Fitting a nanobody to a helical face of a pentatricopeptide repeat protein

A binder at this site has to cover greasy leucine and phenylalanine side chains while accommodating the charged and polar groups around them, which give up water when they are buried. The mostly helical surface belongs to a pentatricopeptide repeat-containing protein from Solanum, and the binder is a nanobody. All structures here are models, and every effect comes from comparing computed interfaces, with nothing measured.

Target sequence: MEVESLKLFEQFQEIGLKPDKLTFPIVLKICGHCLMIGTGGSLHLMAVKSGFSSDLHVNNTLLRMYARFGLIRFARQLFDEMLERDIVSWSSMMAAYVHWSDT

Starting nanobody: QVQLVESGGGLVQPGGSLRLSCAASGFTFSNYILSWVRQAPGEGFEWVSSILTDGSTEDGDSAKGRFTTSRDDAKNTLYLQMSNLQPEDTGVYYCATLGLGGSDEASGSWGQGTQVTVSS

Modelled complex:
């Protein structure tokens, strides 16, 4: 499953297609799952530049991606900067802290 | 009127060093994560680094071990100290606010960039 997702993602990048509102969560999830930190950060930039930084689903996926990278303080500050948060935003941060333990 | 103005770019030989600055105005600088972003001609944007409000940094793959990001909240200025520069580091370097609140005027703001050229 993960091997095929990576192959499709690489093909997507090679043809230069720009992710849209529905595609960003998929590619960000792949980056988080595969620990592709640099690629994930660059996709975050692309989402902002493309005008998707106000999309709550995209933003929650970014939070989870950064949390899976172990970048918990970064994820927390991004969470604190959000203008809108839902139950997924809050539960994503709580789950991240439980998983990575601050102590 | 959020403003981010990068400076300090230039021509440097491989192995050289540069220090970039980003002067910010029009928002509460100390409340934001700041980021450095670069773009080579004809390529996509690459995340270089981000610096949190507490001064800790997160680096992209290209920056690890070579670049140091810092901030001076009293001067509303972000810095990038680059060392051991190589030709693949050539590009336009941008300062940006990369928050998750897209309706905030400060979030998602970019400067005009400063050119860094690494060539023998």
């Amino acid at each position: 499953m993960e091997v095929e997702s990576l192959k499709l993602f690489e093909q997507f990048q090679e043809i230069g297609l720009k992710p849209d509102k529905l595609t960003f969560p998929i590619v960000l999830k792949i980056c988080g799952h595969c620990l592709m930190i640099g690629t994930g950060g660059s996709l975050h930039l692309m989402a902002v530049k493309s005008g998707f930084s106000s999309d709550l689903h995209v933003n929650n996926t970014l939070l989870r991606m950064y949390a899976r990278f172990g970048l918990i303080r970064f994820a927390r500050q991004l969470f604190d900067e959000m203008l809108e948060r839902d139950i997924v935003s809050w539960s994503s941060m709580m789950a991240a802290y439980v998983h990575w333990s601050d102590t | 009127q959020v403003q981010l103005v990068e400076s300090g770019g230039g021509l440097v030989q491989p192995g050289g060093s540069l220090r970039l600055s980003c002067a910010a105005s029009g928002f509460t600088f100390s409340n934001y994560i700041l980021s450095w972003v670069r773009q080579a001609p004809g390529e996509g944007f690459e995340w270089v680094s981000s610096i949190l409000t507490d001064g800790s940094t997160e680096d992209g793959d290209s920056a690890k071990g070579r670049f140091t990001t810092s901030r001076d909240d009293a001067k509303n200025t972000l810095y990038l100290q680059m060392s051991n520069l190589q030709p693949e580091d050539t590009g336009v370097y941008y300062c940006a606010t990369l928050g998750l609140g897209g309706s905030d005027e400060a979030s998602g703001s970019w400067g005009q960039g400063t050119q860094v050229t690494v060539s023998s």

Numbering runs sequentially along each chain and follows no antibody scheme. At the start, nanobody framework residues V37, W47 and W110 cover target L45, while CDR1 and CDR2 meet target F74 and Q77. Every mutation is in the nanobody, and each variant is built on and compared with the incumbent, the best design so far.

What does N31R/L100H/D104Y do, given that N31 in CDR1 grazes target E81, while in CDR3 L100 packs against target N59, L62, L63, L78 and M82 and D104 against L83? Predicted binding is stronger, and this variant becomes the incumbent. H100 hydrogen bonds to target H44, N59 and the backbone of S53, and pairs its own backbone with that of L83. R31 only brushes the target and Y104 has no steady contact. Histidine's fit among polar groups is a plausible cause, though the mutations are not tested separately.

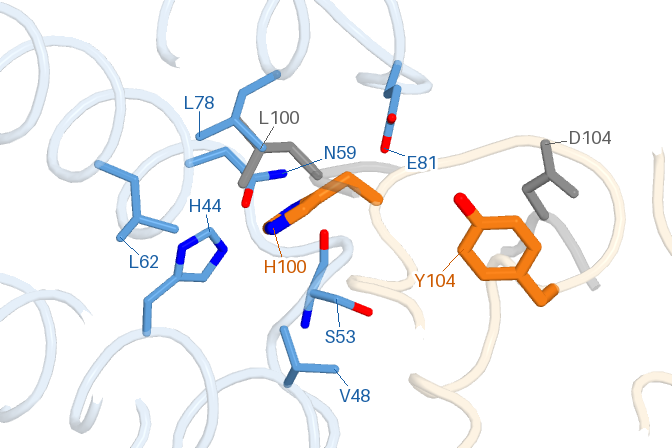
L100H and D104Y near target H44, S53, N59 and E81, with old side chains in gray, new ones in orange and target residues in blue. Throughout, dashed lines are the polar contacts of just the one model drawn; the discussion ignores those that don't recur across predictions.

How does G99P/H100I/S107Y fare in CDR3, where G99 makes a backbone hydrogen bond to target S53, H100 holds its polar network and S107 skims S53? It is predicted to diminish binding sharply. I100 packs on target N59, L78 and M82, and Y107 hydrogen bonds to S53, but the bonds from G99 and the histidine ring are gone. Their loss, or proline's constraint on the loop, may outweigh the gains.

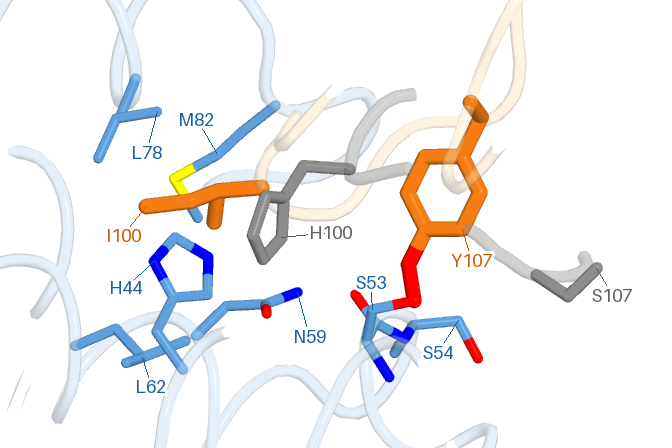
H100I and S107Y near target H44, S53, N59, L78 and M82.

Is there room for S56D/G108Y, when S56 in CDR2 lies at the edge of target R73 and G108 in CDR3 at the edge of V48? The predicted effect is strongly negative. The model cannot place this variant reliably, so no contacts explain the result. Replacing glycine with a large ring could distort CDR3, but the aspartate may also be responsible.

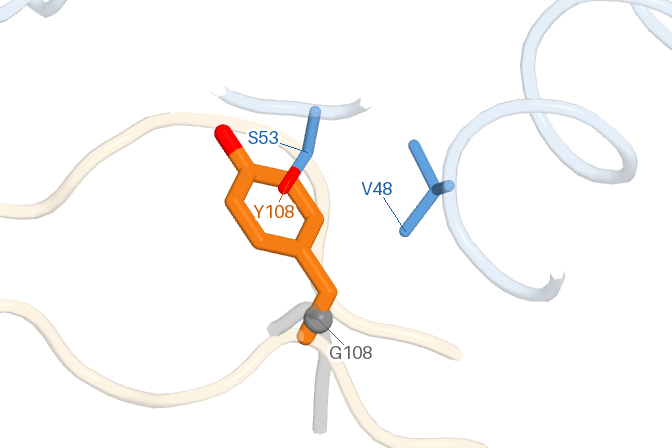
G108Y with target V48 and S53.

What follows from Y32F/L98T, where Y32 in CDR1 rests on target E81 and L98 in CDR3 on H44, L45 and F74? Predicted binding is about the same, and the incumbent stays. F32 has no steady partner, and the smaller T98 keeps target H44 and L45 without reaching F74. New contacts from nanobody H100 and Y104 may offset these losses.

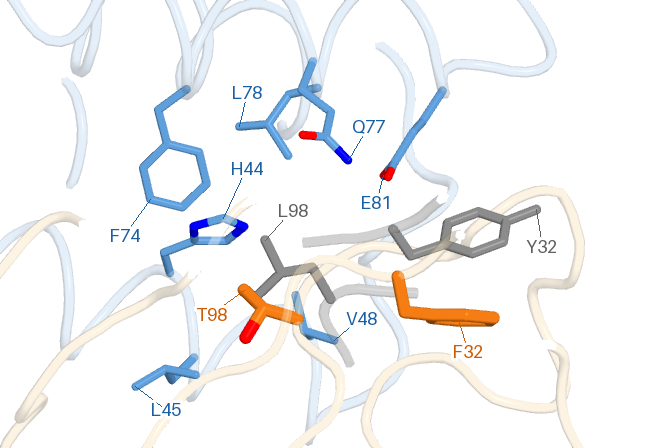
L98T and Y32F near target H44, L45, F74 and E81.

Does E58I matter in CDR2, where the glutamate lies against target L71 and F74? It leaves predicted binding essentially unchanged and is not kept. Isoleucine packs on the same pair, suggesting that the carbon portion of either side chain suffices and the charge matters little.

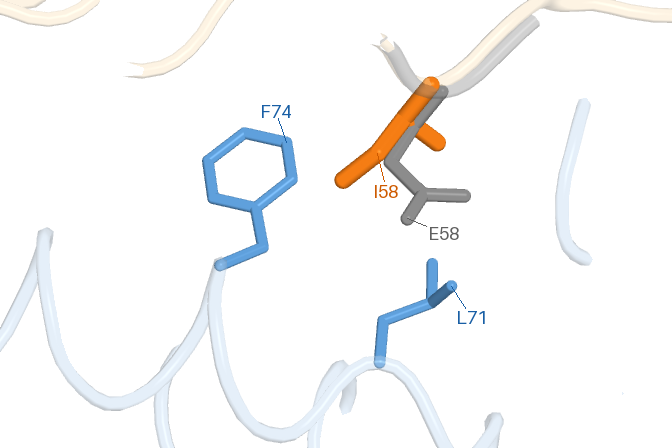
E58I with target L71 and F74.

What about Y32R, which replaces the tyrosine resting on target E81? This mutation is predicted to improve binding and joins the incumbent. R32 keeps the packing and adds a salt bridge to E81, while nanobody W110 gains a hydrogen bond to the backbone of target L45. Pairing a positive side chain with the acid is the likely benefit.

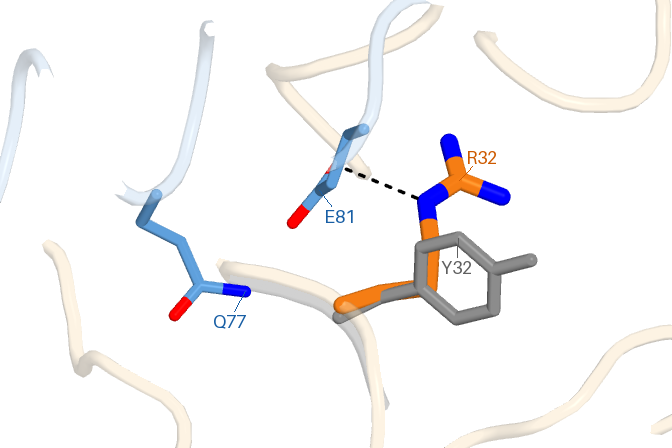
Y32R with target Q77 and E81.

How does T97Y behave at the base of CDR3, where the threonine makes only glancing contact with target V48? Predicted binding is far weaker, and no dependable pose emerges. Position 97 may help set the shape of the loop, in which case a bulky ring could disturb the residues that follow it.

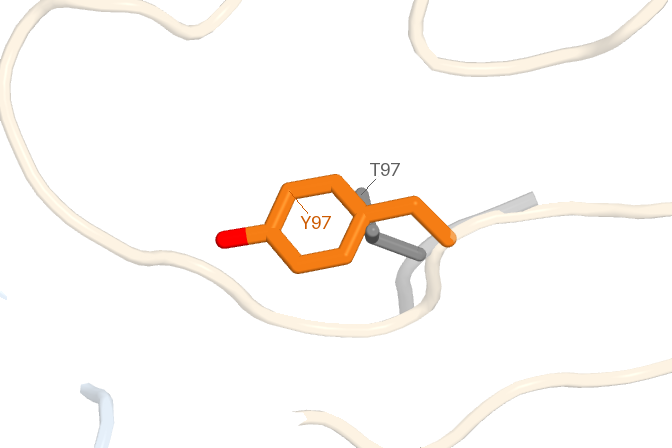
T97Y, with no target residue near enough to be drawn.

What is the effect of R31D/G101P, given that R31 brushes target Q77 and E81 and G101 in CDR3 brushes S53 and E81? The pair is expected to hurt binding. D31 makes a backbone hydrogen bond to target Q77, and P101 has no steady contact. An acid near target E81 could be repelled, or proline could stiffen the loop unfavorably.

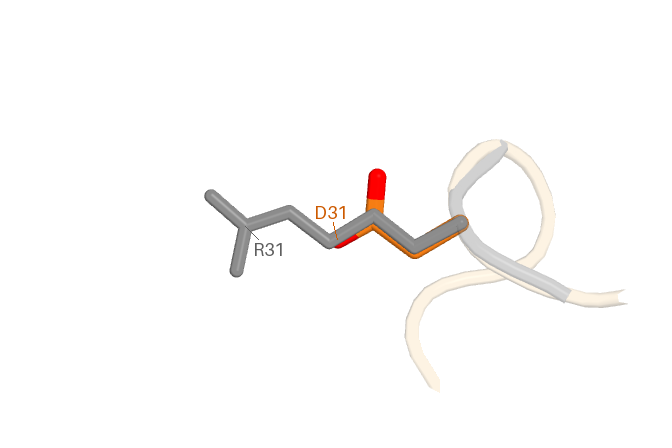
R31D, with no target residue in drawing range.

What happens with R32K, where the arginine packs on target E81 and forms a salt bridge with it? The change is predicted to impair binding. K32 only grazes target Q77 and E81, and the bridge disappears. Positive charge alone seems insufficient, perhaps because arginine's longer reach and broad, flat tip engage the glutamate more readily.

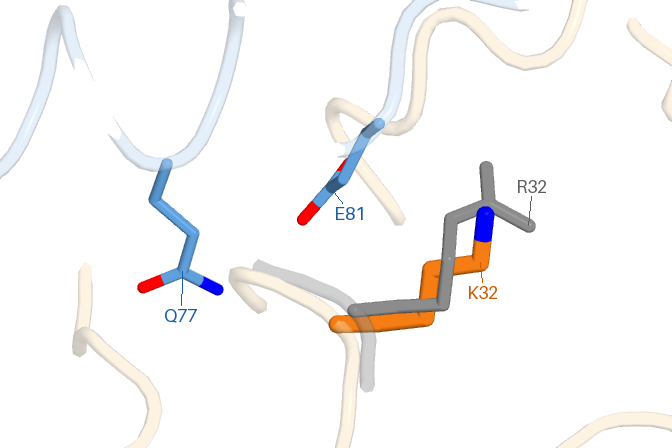
R32K with target Q77 and E81.

How does the interface respond to L52F/G102E, with L52 in CDR2 packed on target R73 and F74 and G102 in CDR3 just reaching L83? Predicted binding is much weaker, and the docking becomes too uncertain to read contacts from. Phenylalanine may crowd a space that fits leucine, or glutamate may disrupt the glycine-rich loop.

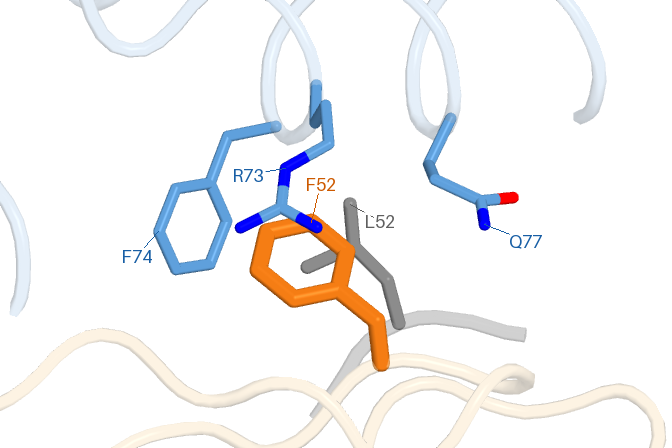
L52F with target R73, F74 and Q77.

What does T97D do to the threonine position that skims target V48? The predicted effect is heavily negative. D97 still skims V48, but nanobody R32 loses its hold on target E81 and framework F45 leaves target K49, despite new bonds elsewhere. Since both a large ring and a small acid do poorly here, threonine probably has a structural role.

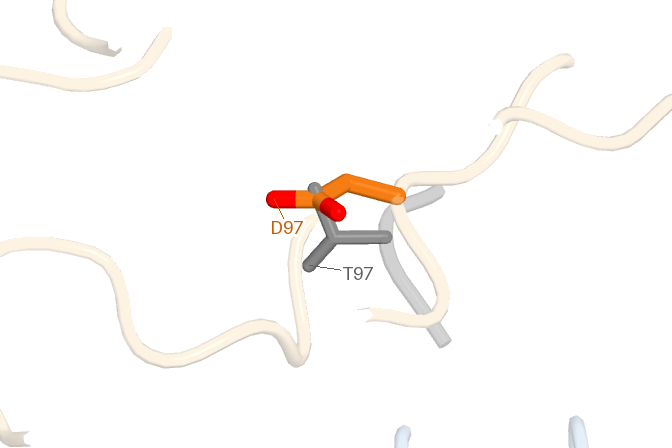
T97D, with no target residue close enough to show.

Does R31K make a difference, where the arginine lightly touches target Q77 and E81? Predicted binding holds roughly level, so R31 stays. Lysine makes the same faint contacts, although nanobody R32 loses its packing on E81. Position 31 appears peripheral enough to accept either basic residue.

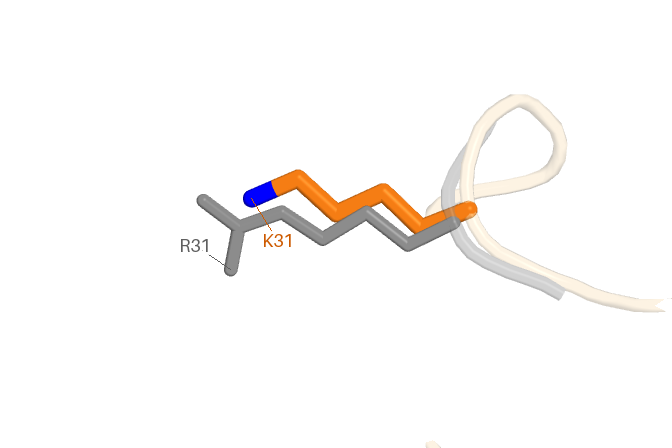
R31K, with no target residue lying near enough to appear.

What comes of L98F/G101A, when L98 packs on target H44, L45 and F74 and bonds to H44 through its backbone, and G101 grazes S53 and E81? It is predicted to diminish binding greatly. F98 extends the packing to target L78 but lacks the backbone bond, and nanobody R32 and W110 each lose a contact. A101 only brushes target E81, M82 and L83. Both variants that replace G101 do worse, so the loop may need its flexibility, though neither isolates that mutation.

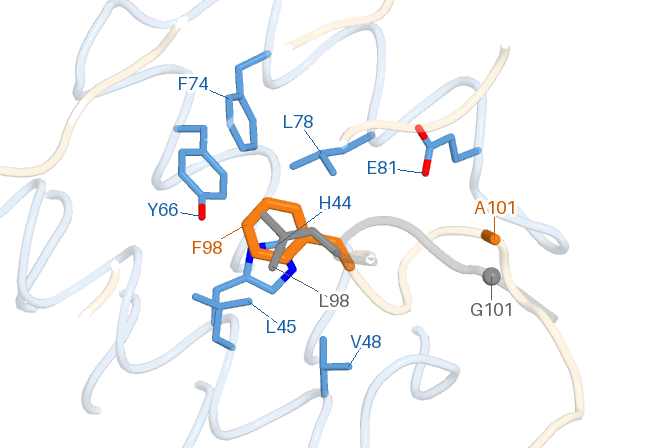
L98F and G101A near target H44, L45, F74, L78 and E81.

How does S103H fare at a CDR3 serine with no steady target contact? The predicted effect is neutral, and the mutation is left behind. H103 reaches only the edge of target L83, probably too little contact to matter.

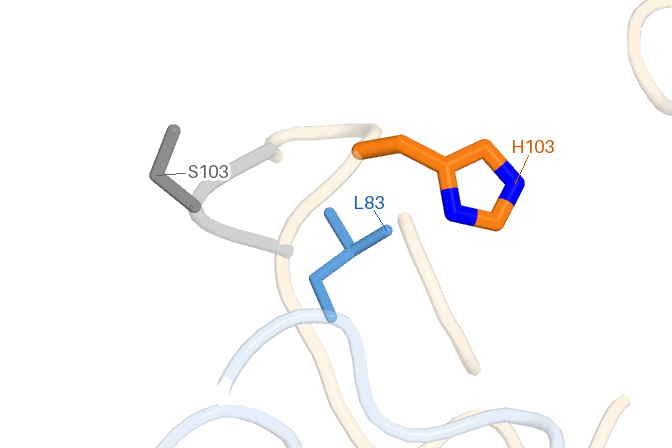
S103H beside target L83, with the earlier binder laid onto the new pose.

What results from L98Y/G99S, with L98 against target H44, L45 and F74 and the backbone of G99 now hydrogen bonded to E81? The pair is predicted to boost binding and becomes the incumbent. Y98 spans target H44, L45, F74 and L78, and nanobody S35 gains contact with L45. S99 only grazes E81, and R32 loses its salt bridge while keeping its packing. Fuller coverage of the hydrophobic patch may help, but F98 reached the same residues in a poor variant, so the hydroxyl or the accompanying mutations could be decisive.

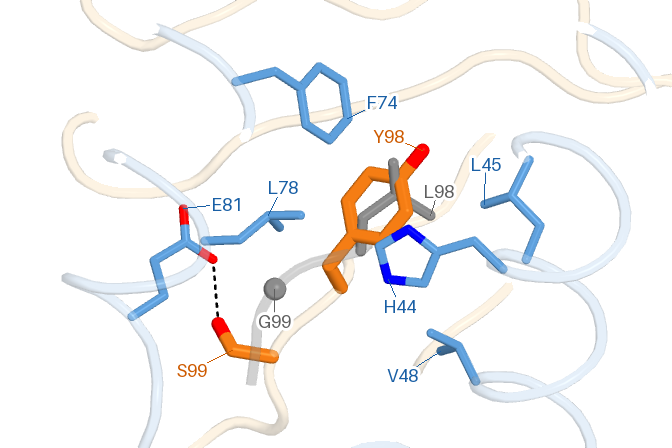
L98Y and G99S near target H44, L45, F74, L78 and E81.

What does L52V/Y98R do, given that L52 packs on target R73, F74 and Q77 and Y98 covers H44, L45, F74 and L78? It is expected to hurt binding severely, and the model finds no trustworthy arrangement. Arginine would bring charge into a largely greasy patch, and valine would shorten the reach of CDR2. Either could contribute.

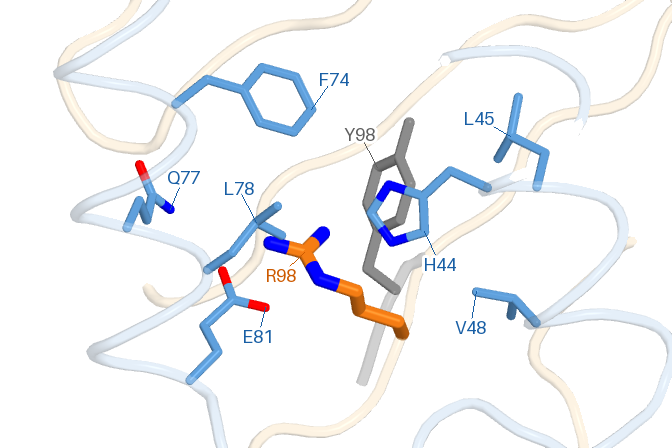
Y98R near target H44, L45, F74 and L78, with the variant laid onto the earlier design's pose.

And what of Y98K alone, replacing the ring that lies across target H44, L45, F74 and L78? Predicted binding is again far weaker, with no reliable pose. This time position 98 is solely responsible, probably because lysine gives up the broad packing surface and places a charge where no acid is well positioned to balance it.

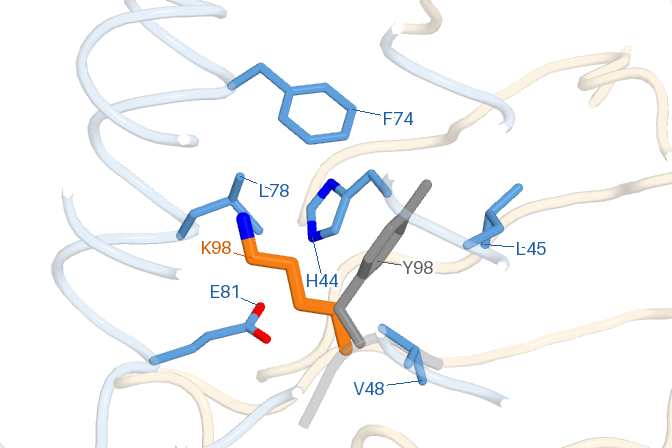
Y98K near target H44, L45, F74 and L78, with the variant overlaid on the earlier design's pose.

The best design overall carries N31R/Y32R/L98Y/G99S/L100H/D104Y. Its modelled interface is confident, and its predicted binding is far stronger than that of the starting nanobody.

Final nanobody: QVQLVESGGGLVQPGGSLRLSCAASGFTFSRRILSWVRQAPGEGFEWVSSILTDGSTEDGDSAKGRFTTSRDDAKNTLYLQMSNLQPEDTGVYYCATYSHGGSYEASGSWGQGTQVTVSS

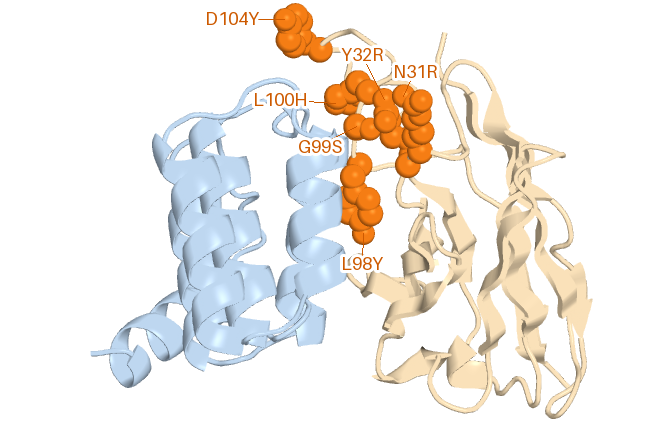
The whole final complex, with the target in pale blue, the binder in pale orange and side chains that differ from the start as orange spheres.

The predictions favor a binder that covers target L45, F74 and L78 with uncharged side chains. Tyrosine at nanobody position 98 spans this patch, with I33 and S50 on F74 and with S35, V37, W47 and W110 around L45. Nanobody F45 and W110 also rest on target K49. In CDR2, leucine at 52 packs on target R73, F74 and Q77, T53 hydrogen bonds to Q77, and D54 forms a salt bridge with R73, although the last two are never varied.

Beside target E81, the predictions prefer arginine at nanobody position 32 to tyrosine or lysine, even though only its packing persists in the final model. Histidine at 100 arrives in an improved variant, but its early hydrogen bonds are not among the final steady contacts. Positions 31, 58 and 103 tolerate the lysine, isoleucine and histidine tried there. The clearest things to avoid are positive charge at 98 and a bulky or acidic replacement for T97. More tentatively, since these changes come only in combinations, the predictions favor keeping L52, leaving glycine at 101, 102 and 108, and keeping proline out of CDR3.